Fitting a nanobody to the helices of CheA

A lone arginine stands among the acidic and hydrophobic side chains of a mostly helical site on our target, the HPt domain of the chemotaxis protein CheA from Borreliella burgdorferi.

The target sequence is: MEILDLENEELLGVFFEEAQNLVDILEENIMSLEDDPNNSDTIDEIFRAAHTLKGSSASLDMMELSDFTHIVEDVFDAIRDGKVNINNDLVDLLLSSLDVIKEMLALR

The starting nanobody is: QVQLQESGGGLVQPGGSLRLSCAASGFTFSNYAMSWVRQAPGEGREWVSSITGREGIAYYADSVKGRFTIARDNVKNTLYLLMDSLKSDDTAVYYCARSFLAFSRDYDSWGQGTQVTVSS

Modelled complex:
């Protein structure tokens, strides 16, 4: 994607800010499930945020991030379908995985 | 629950100025991109301006570039649109909208809108 000129560098900077924001959205909503695990609005928000992050990261060839968010998306799709139950162990696993993603974004 | 409430609309003469506000609650405001979208009578909704959550990077439609300024106050959870050099074509209901990405037009929450009328 190095077609560019100045506008590409600015676009990448905006992406990294927005990716960090999406990870914070994911973390905040996943944490709230500990206290309210059946909140469908929270589950939908997590799915939509993961879907958006997956698409954005794949477009920039950040495949580790895209692969992780794809897994998050699939887990929460299964939760919406009633196939997977949310519990504290799942929440802890997802939050630990997000911490790794945060470190990856910080090294950019 | 997400709430967005616009205010500050009104009647103004061409060349005048107006400042719109959007009070946000029910979410962590700084995590989301915010946008102004307007709708003139009998028209579809038109994107006006967007701003990123934390660093406040602003984007504008060509029709308003140089005349409008988007701003946000993440302490007060308020979005602003400062409108200068207003024209009759700016007459519309102005909506505040939330999205994950500043470049995205996939708004997940909307305010009820505030009317701006530019008339001689």
């Amino acid at each position: 994607m190095e077609i560019l000129d100045l506008e590409n560098e600015e676009l990448l900077g905006v992406f990294f800010e927005e990716a960090q924001n999406l990870v914070d959205i994911l973390e905040e909503n996943i944490m709230s499930l500990e206290d309210d695990p059946n909140n469908s609005d929270t589950i939908d928000e997590i799915f939509r945020a993961a879907h958006t992050l997956k698409g954005s990261s794949a477009s920039l060839d950040m495949m580790e991030l895209s692969d992780f968010t794809h897994i998050v998306e699939d887990v929460f799709d299964a939760i919406r379908d009633g196939k997977v139950n949310i519990n504290n162990d799942l929440v802890d696993l997802l939050l630990s995985s997000l911490d790794v993603i945060k470190e990856m974004l910080a090294l950019r | 629950q997400v709430q967005l409430q616009e205010s500050g609309g009104g009647l103004v003469q061409p060349g005048g100025s107006l400042r719109l506000s959007c009070a946000a609650s029910g979410f962590t405001f700084s995590n989301y991109a915010m946008s102004w979208v307007r709708q003139a009578p009998g028209e579809g909704r038109e994107w006006v301006s967007s701003i990123t959550g934390r660093e406040g990077i602003a984007y504008y439609a060509d029709s308003v570039k140089g005349r409008f300024t988007i701003a946000r106050d993440n302490v007060k959870n308020t979005l602003y649109l400062l409108m200068d050099s207003l024209k009759s074509d700016d007459t519309a209901v102005y909506y505040c909208a939330r999205s994950f990405l500043a470049f995205s037009r996939d708004y997940d929450s909307w305010g009820q809108g505030t009317q701006v009328t530019v008339s001689s």

All structures here are computed, and each outcome comes from comparing predicted interfaces, with nothing measured. Numbering runs sequentially along each chain, and every mutation is in the binder.

At the start, the binder's CDR1 loop lies against target Ile25, CDR2 meets target Glu17, Asn21 and Asp24, and CDR3 stretches from target Leu11 to that arginine, Arg48. This is our first working design.

Is binding preserved with isoleucine in place of Asn31? Yes, predicted binding is essentially preserved. This CDR1 residue still rests on target Ile25 and now reaches Asp24, but the extra contact brings no clear benefit, so asparagine stays.

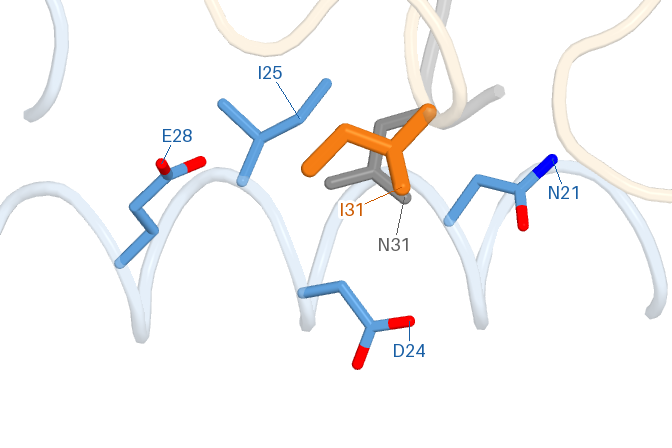
Isoleucine (orange) in place of Asn31 (gray), with target Asp24 and Ile25 in blue. Here and below, any dashes link polar atoms that lie close in one sampled model; the description keeps to bonds found in a majority of the models.

Would lysine in place of Glu55, with threonine in place of Ile57, make binding weaker or stronger? Weaker, the prediction says. In CDR2, lysine removes a like-charge pairing with target Glu17, while threonine trades packing on target Val14 for a hydrogen bond to Glu17. Both look reasonable, and the contacts leave the loss largely unexplained.

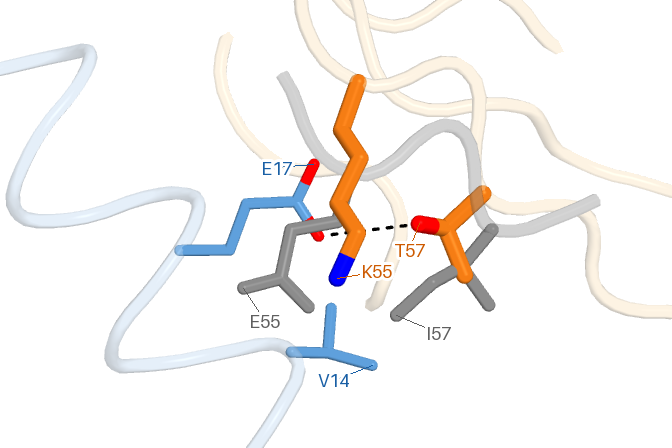
Lysine in place of Glu55 and threonine in place of Ile57, with target Val14 and Glu17.

What does tryptophan in place of Phe100 do to target engagement? Predicted engagement is far weaker. In CDR3, the phenylalanine nestles among target Leu22, Ile25, Glu45, Arg48, Ala49 and Thr52. The variant cannot be placed reliably, perhaps because the larger ring does not fit this pocket.

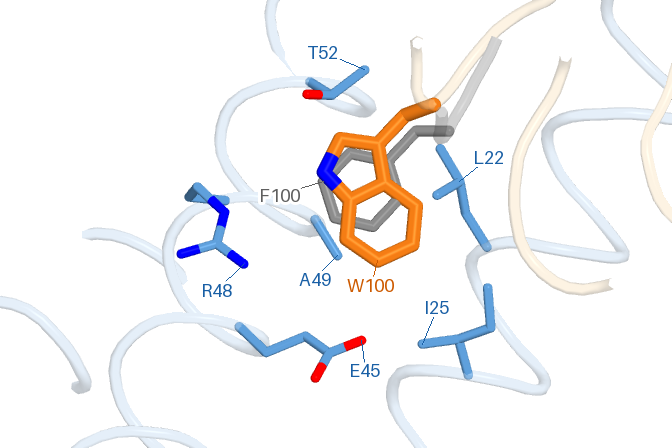
Tryptophan in place of Phe100, with target Leu22, Ile25 and Arg48.

Could glycine in place of Glu55, with phenylalanine in place of Leu101, cost the binder some grip? Yes, the modelled grip loosens. Glu55 normally lies against target Glu17, and Leu101 against target Glu18 and Thr52. The variant's position is uncertain, so added flexibility and added bulk are only possible explanations.

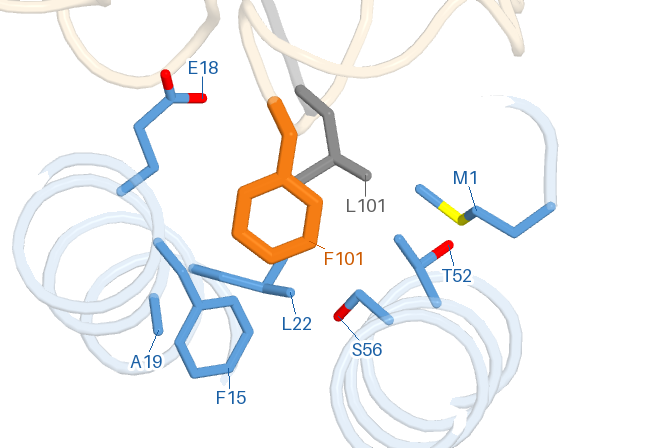
Phenylalanine in place of Leu101, with target Glu18 and Thr52.

Would threonine in place of Ile57, with tyrosine in place of Phe103, outcompete the working design? Yes, it is predicted to. Thr57 again leaves target Val14 to hydrogen-bond with Glu17. In CDR3, Tyr103 keeps target Val14, exchanges Leu11 for Leu4 and Glu18, and forms a backbone-to-backbone hydrogen bond with Leu4. Either mutation could be helping, and both enter the working design.

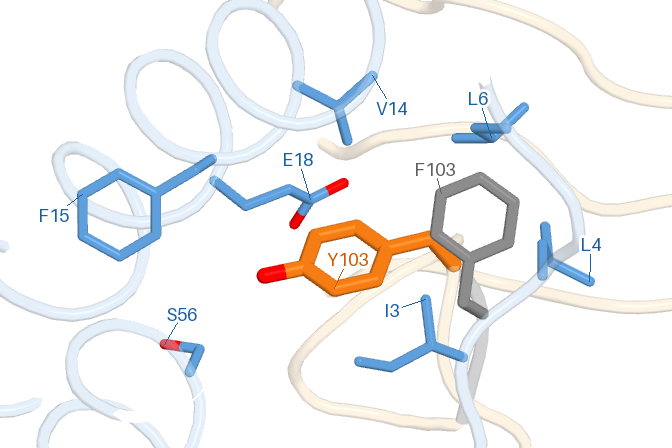
Tyrosine in place of Phe103, with target Leu4, Val14 and Glu18.

Is binding lower or higher with serine in place of Asn31? Neither, as computed. The smaller polar side chain touches target Ile25 just as asparagine does, and the working design is unchanged.

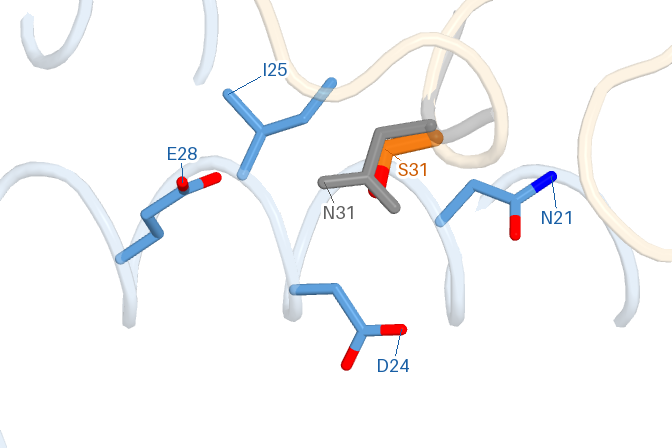
Serine in place of Asn31, with target Ile25.

Does binding survive glutamine in place of Asp108? Yes, it is predicted to be essentially preserved. This CDR3 aspartate forms a salt bridge with target Arg48 but also sits near target Glu45. Neutral glutamine only grazes Arg48, so lost attraction and relieved repulsion may cancel. Aspartate stays.

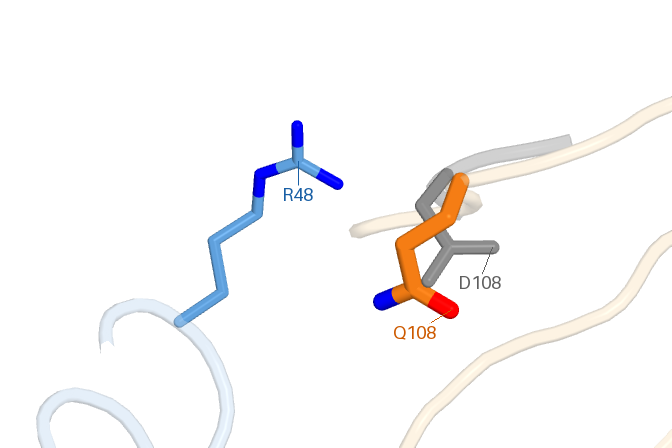
Glutamine in place of Asp108, with target Arg48.

Would asparagine in place of Ser104, with alanine in place of Asp108, bind more weakly or more strongly? More weakly, by prediction. Asn104 settles against target Met1, which serine only brushes, while alanine gives up the Arg48 salt bridge. Hydrogen bonds from binder Thr52 to target Glu17 and from binder Ala102 to target Glu18 also disappear, which may contribute.

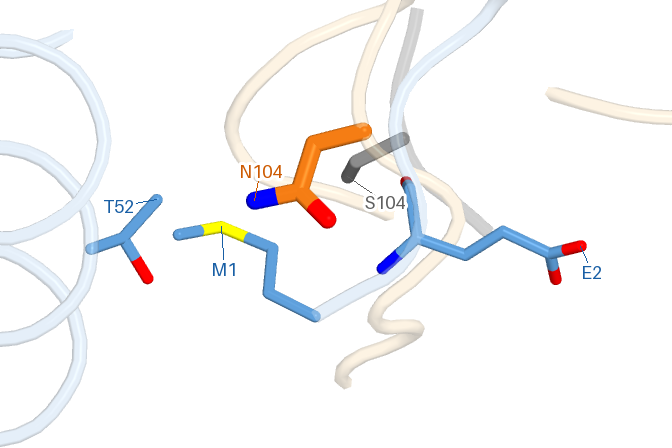
Asparagine in place of Ser104, with target Met1 and Glu2.

What follows from arginine in place of Thr57 and valine in place of Ala102? Much weaker predicted engagement. Arginine turns the hydrogen bond with target Glu17 into a salt bridge, and valine reaches target Leu4 while keeping the backbone bond to Glu18. But binder Thr28, Tyr32 and Thr52 each lose a contact, suggesting that the bulkier pair disturbs the wider fit.

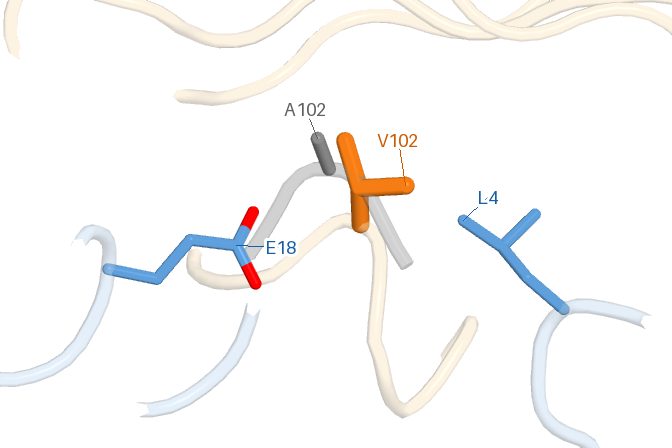
Valine in place of Ala102, with target Leu4 and Glu18.

Could threonine in place of Ser104 loosen the grip? Yes, the computed grip loosens slightly. With its extra methyl group, threonine presses on target Met1 and Glu2, but elsewhere binder Asp108 loses its salt bridge to target Arg48. Closer contact with the target's N-terminus does not seem to pay here.

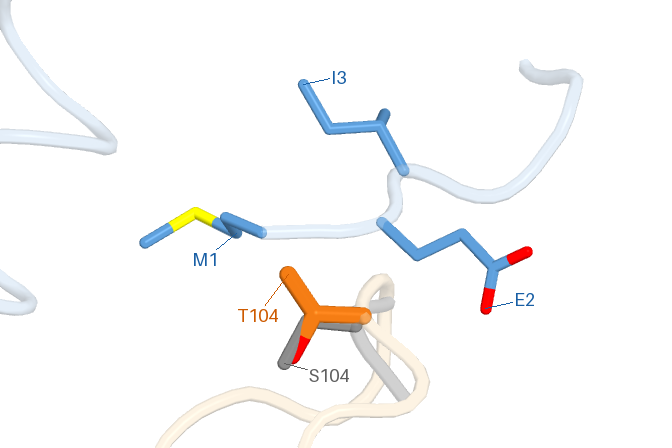
Threonine in place of Ser104, with target Met1 and Glu2.

Would threonine in place of Glu55, with histidine in place of Arg105, beat the working design? No, it is expected to lose. Thr55 gains hydrogen bonding to target Glu17, but binder Thr57 loses its own. In CDR3, histidine gives up arginine's salt bridge and backbone bond to target Glu2, another plausible cost.

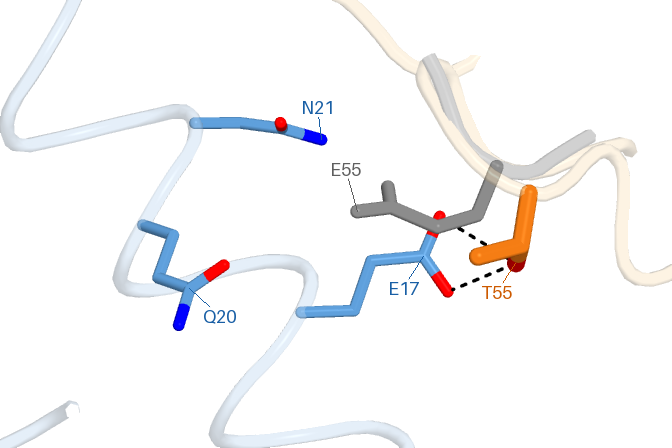
Threonine in place of Glu55, with target Glu17, Gln20 and Asn21.

Is binding lower or higher with histidine in place of Glu55? Far lower, as predicted. Glutamate lies against target Glu17 despite their shared charge, whereas the histidine variant finds no dependable placement. Simply removing the negative charge is apparently not enough.

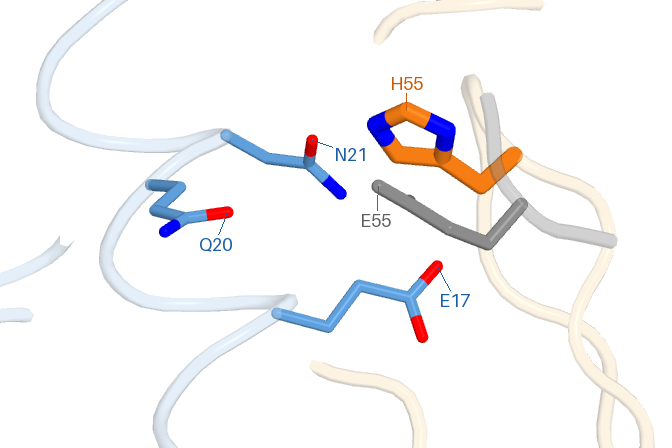
Histidine in place of Glu55, with target Glu17, Gln20 and Asn21.

Is binding preserved with leucine in place of Asn31? Preserved and improved, in the prediction. Leucine keeps target Ile25 and adds Asp24. Isoleucine reaches the same residues without benefit in the first round, so side-chain shape or the intervening mutations may matter more than hydrophobicity alone. Leu31 joins the working design.

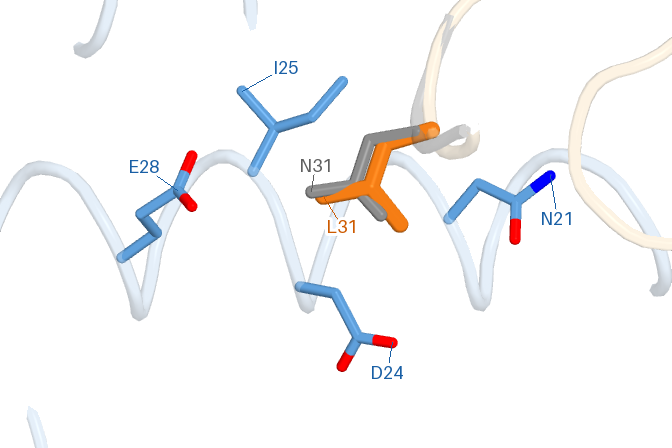
Leucine in place of Asn31, with target Asp24 and Ile25.

Would threonine in place of Ser104, with glutamine in place of Asp108, weaken or strengthen binding? Probably neither, as the predictions are roughly equal. Threonine adds packing on target Met1 and Glu2, and glutamine drops the salt bridge to target Arg48. The pair is not kept.

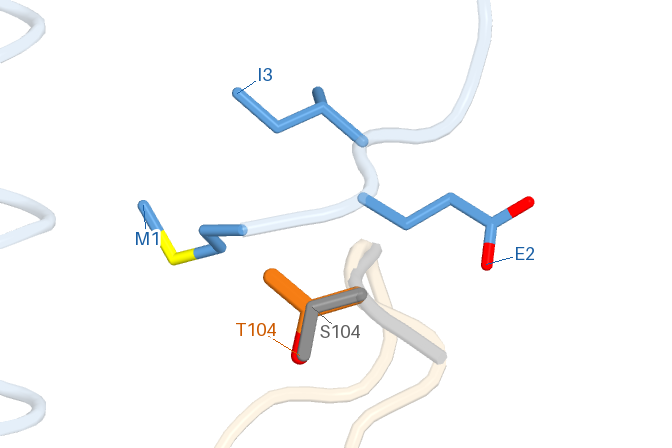
Threonine in place of Ser104, with target Met1, Glu2 and Ile3.

How does engagement respond to lysine in place of Glu55 and threonine in place of Ser104? It is predicted to strengthen slightly. Lysine lies along target Glu17 without the charge repulsion, while Thr104 makes no lasting contact. That hints at lysine, but it is never tested alone and belongs to a losing pair in round two. Both mutations are carried forward.

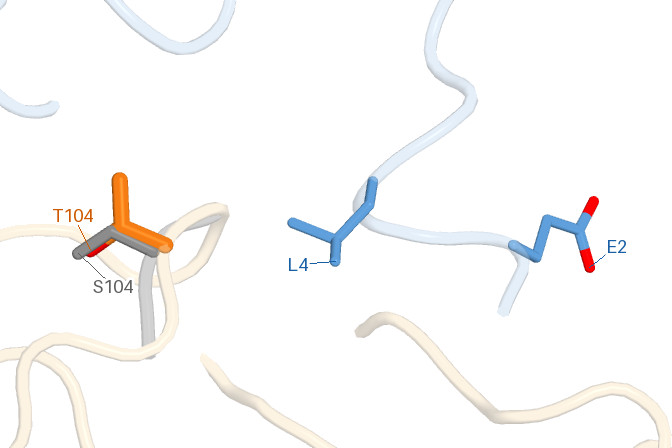
Threonine in place of Ser104, with target Glu2 and Leu4.

Could valine in place of Ser50, with serine in place of Phe100, cost some grip? Yes, the modelled grip loosens greatly. Position 50 in CDR2 goes from no steady contact to skimming target Leu4. Ser100 keeps only a faint touch on target Thr52, so the vacated pocket is the likelier cause.

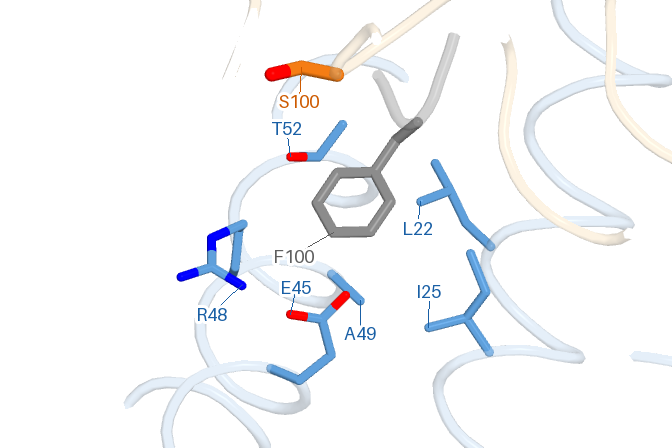
Serine in place of Phe100, with target Leu22, Ile25 and Thr52.

Would proline in place of Arg105, with glutamine in place of Asp108, outcompete the working design? Plausibly not, since the models look evenly matched. By now Arg105 only brushes target Leu4, so there may be little to lose. Proline meets target Met1, glutamine lets go of target Arg48, and neither is adopted.

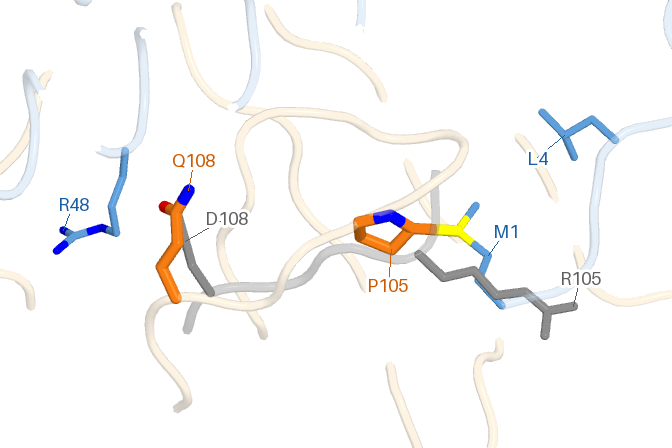
Proline in place of Arg105 and glutamine in place of Asp108, with target Met1, Leu4 and Arg48.

Is binding lower or higher with isoleucine in place of Thr57 and glutamine in place of Asp108? Predicted binding is lower. Isoleucine cannot keep the hydrogen bond to target Glu17, and glutamine loses target Arg48. Because glutamine is tolerated in earlier rounds, suspicion falls on the missing threonine hydroxyl.

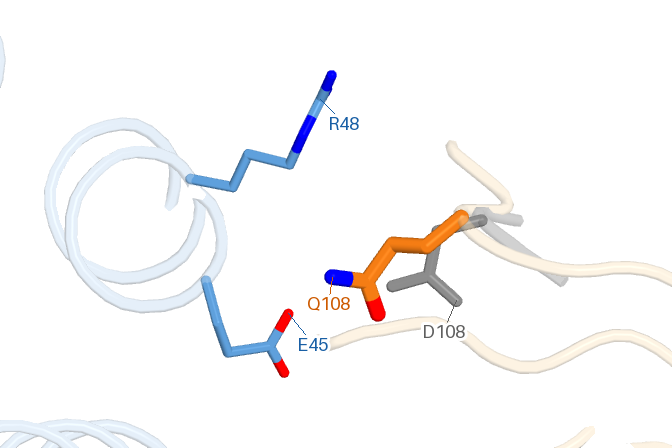
Glutamine in place of Asp108, with target Glu45 and Arg48.

What comes of asparagine in place of Arg54 and proline in place of Leu101? Far weaker computed engagement. Asparagine keeps a hydrogen bond to target Asn21 but reduces the Asp24 salt bridge to a hydrogen bond. Proline still touches target Glu18 and Thr52, yet neighbouring Phe100 loses target Glu45 and Thr52. Lost charge, a distorted CDR3 or both could be responsible.

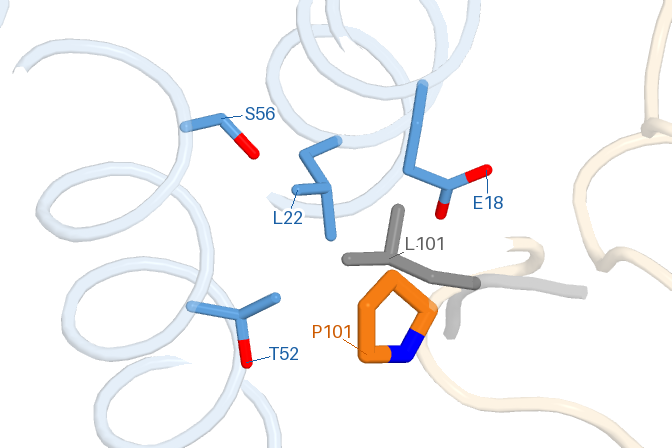
Proline in place of Leu101, with target Glu18 and Thr52.

The best design overall carries Leu31, Lys55, Thr57, Tyr103 and Thr104, and is predicted to bind far better than the start, with a confidently modelled interface.

Its sequence is: QVQLQESGGGLVQPGGSLRLSCAASGFTFSLYAMSWVRQAPGEGREWVSSITGRKGTAYYADSVKGRFTIARDNVKNTLYLLMDSLKSDDTAVYYCARSFLAYTRDYDSWGQGTQVTVSS

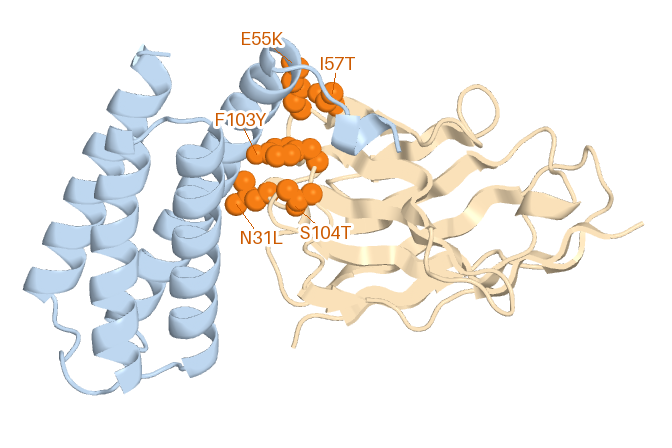
The final complex, with the target in pale blue, the binder in pale orange and the changed side chains as orange spheres.

For this target, the predictions favor phenylalanine at binder position 100, filling the pocket between target Leu22, Ile25 and Arg48. Around it, they favor leucine at 31 against target Ile25, and a small hydrogen-bonding threonine at 57 facing target Glu17, paired with tyrosine at 103 over target Val14. The best models also retain binder Arg54 opposite target Asp24, and binder Leu101 and Ala102 beside target Glu18, although these are changed only in paired mutations.

The predictions argue against a much larger or smaller residue at binder position 100, histidine at 55, added bulk at 57 and 102 together, and asparagine at 54 combined with proline at 101. Lysine at 55 appears to depend on context, and extra contact with the target's N-terminal tip offers no consistent gain. Even the salt bridge to target Arg48 looks dispensable when glutamine occupies binder position 108.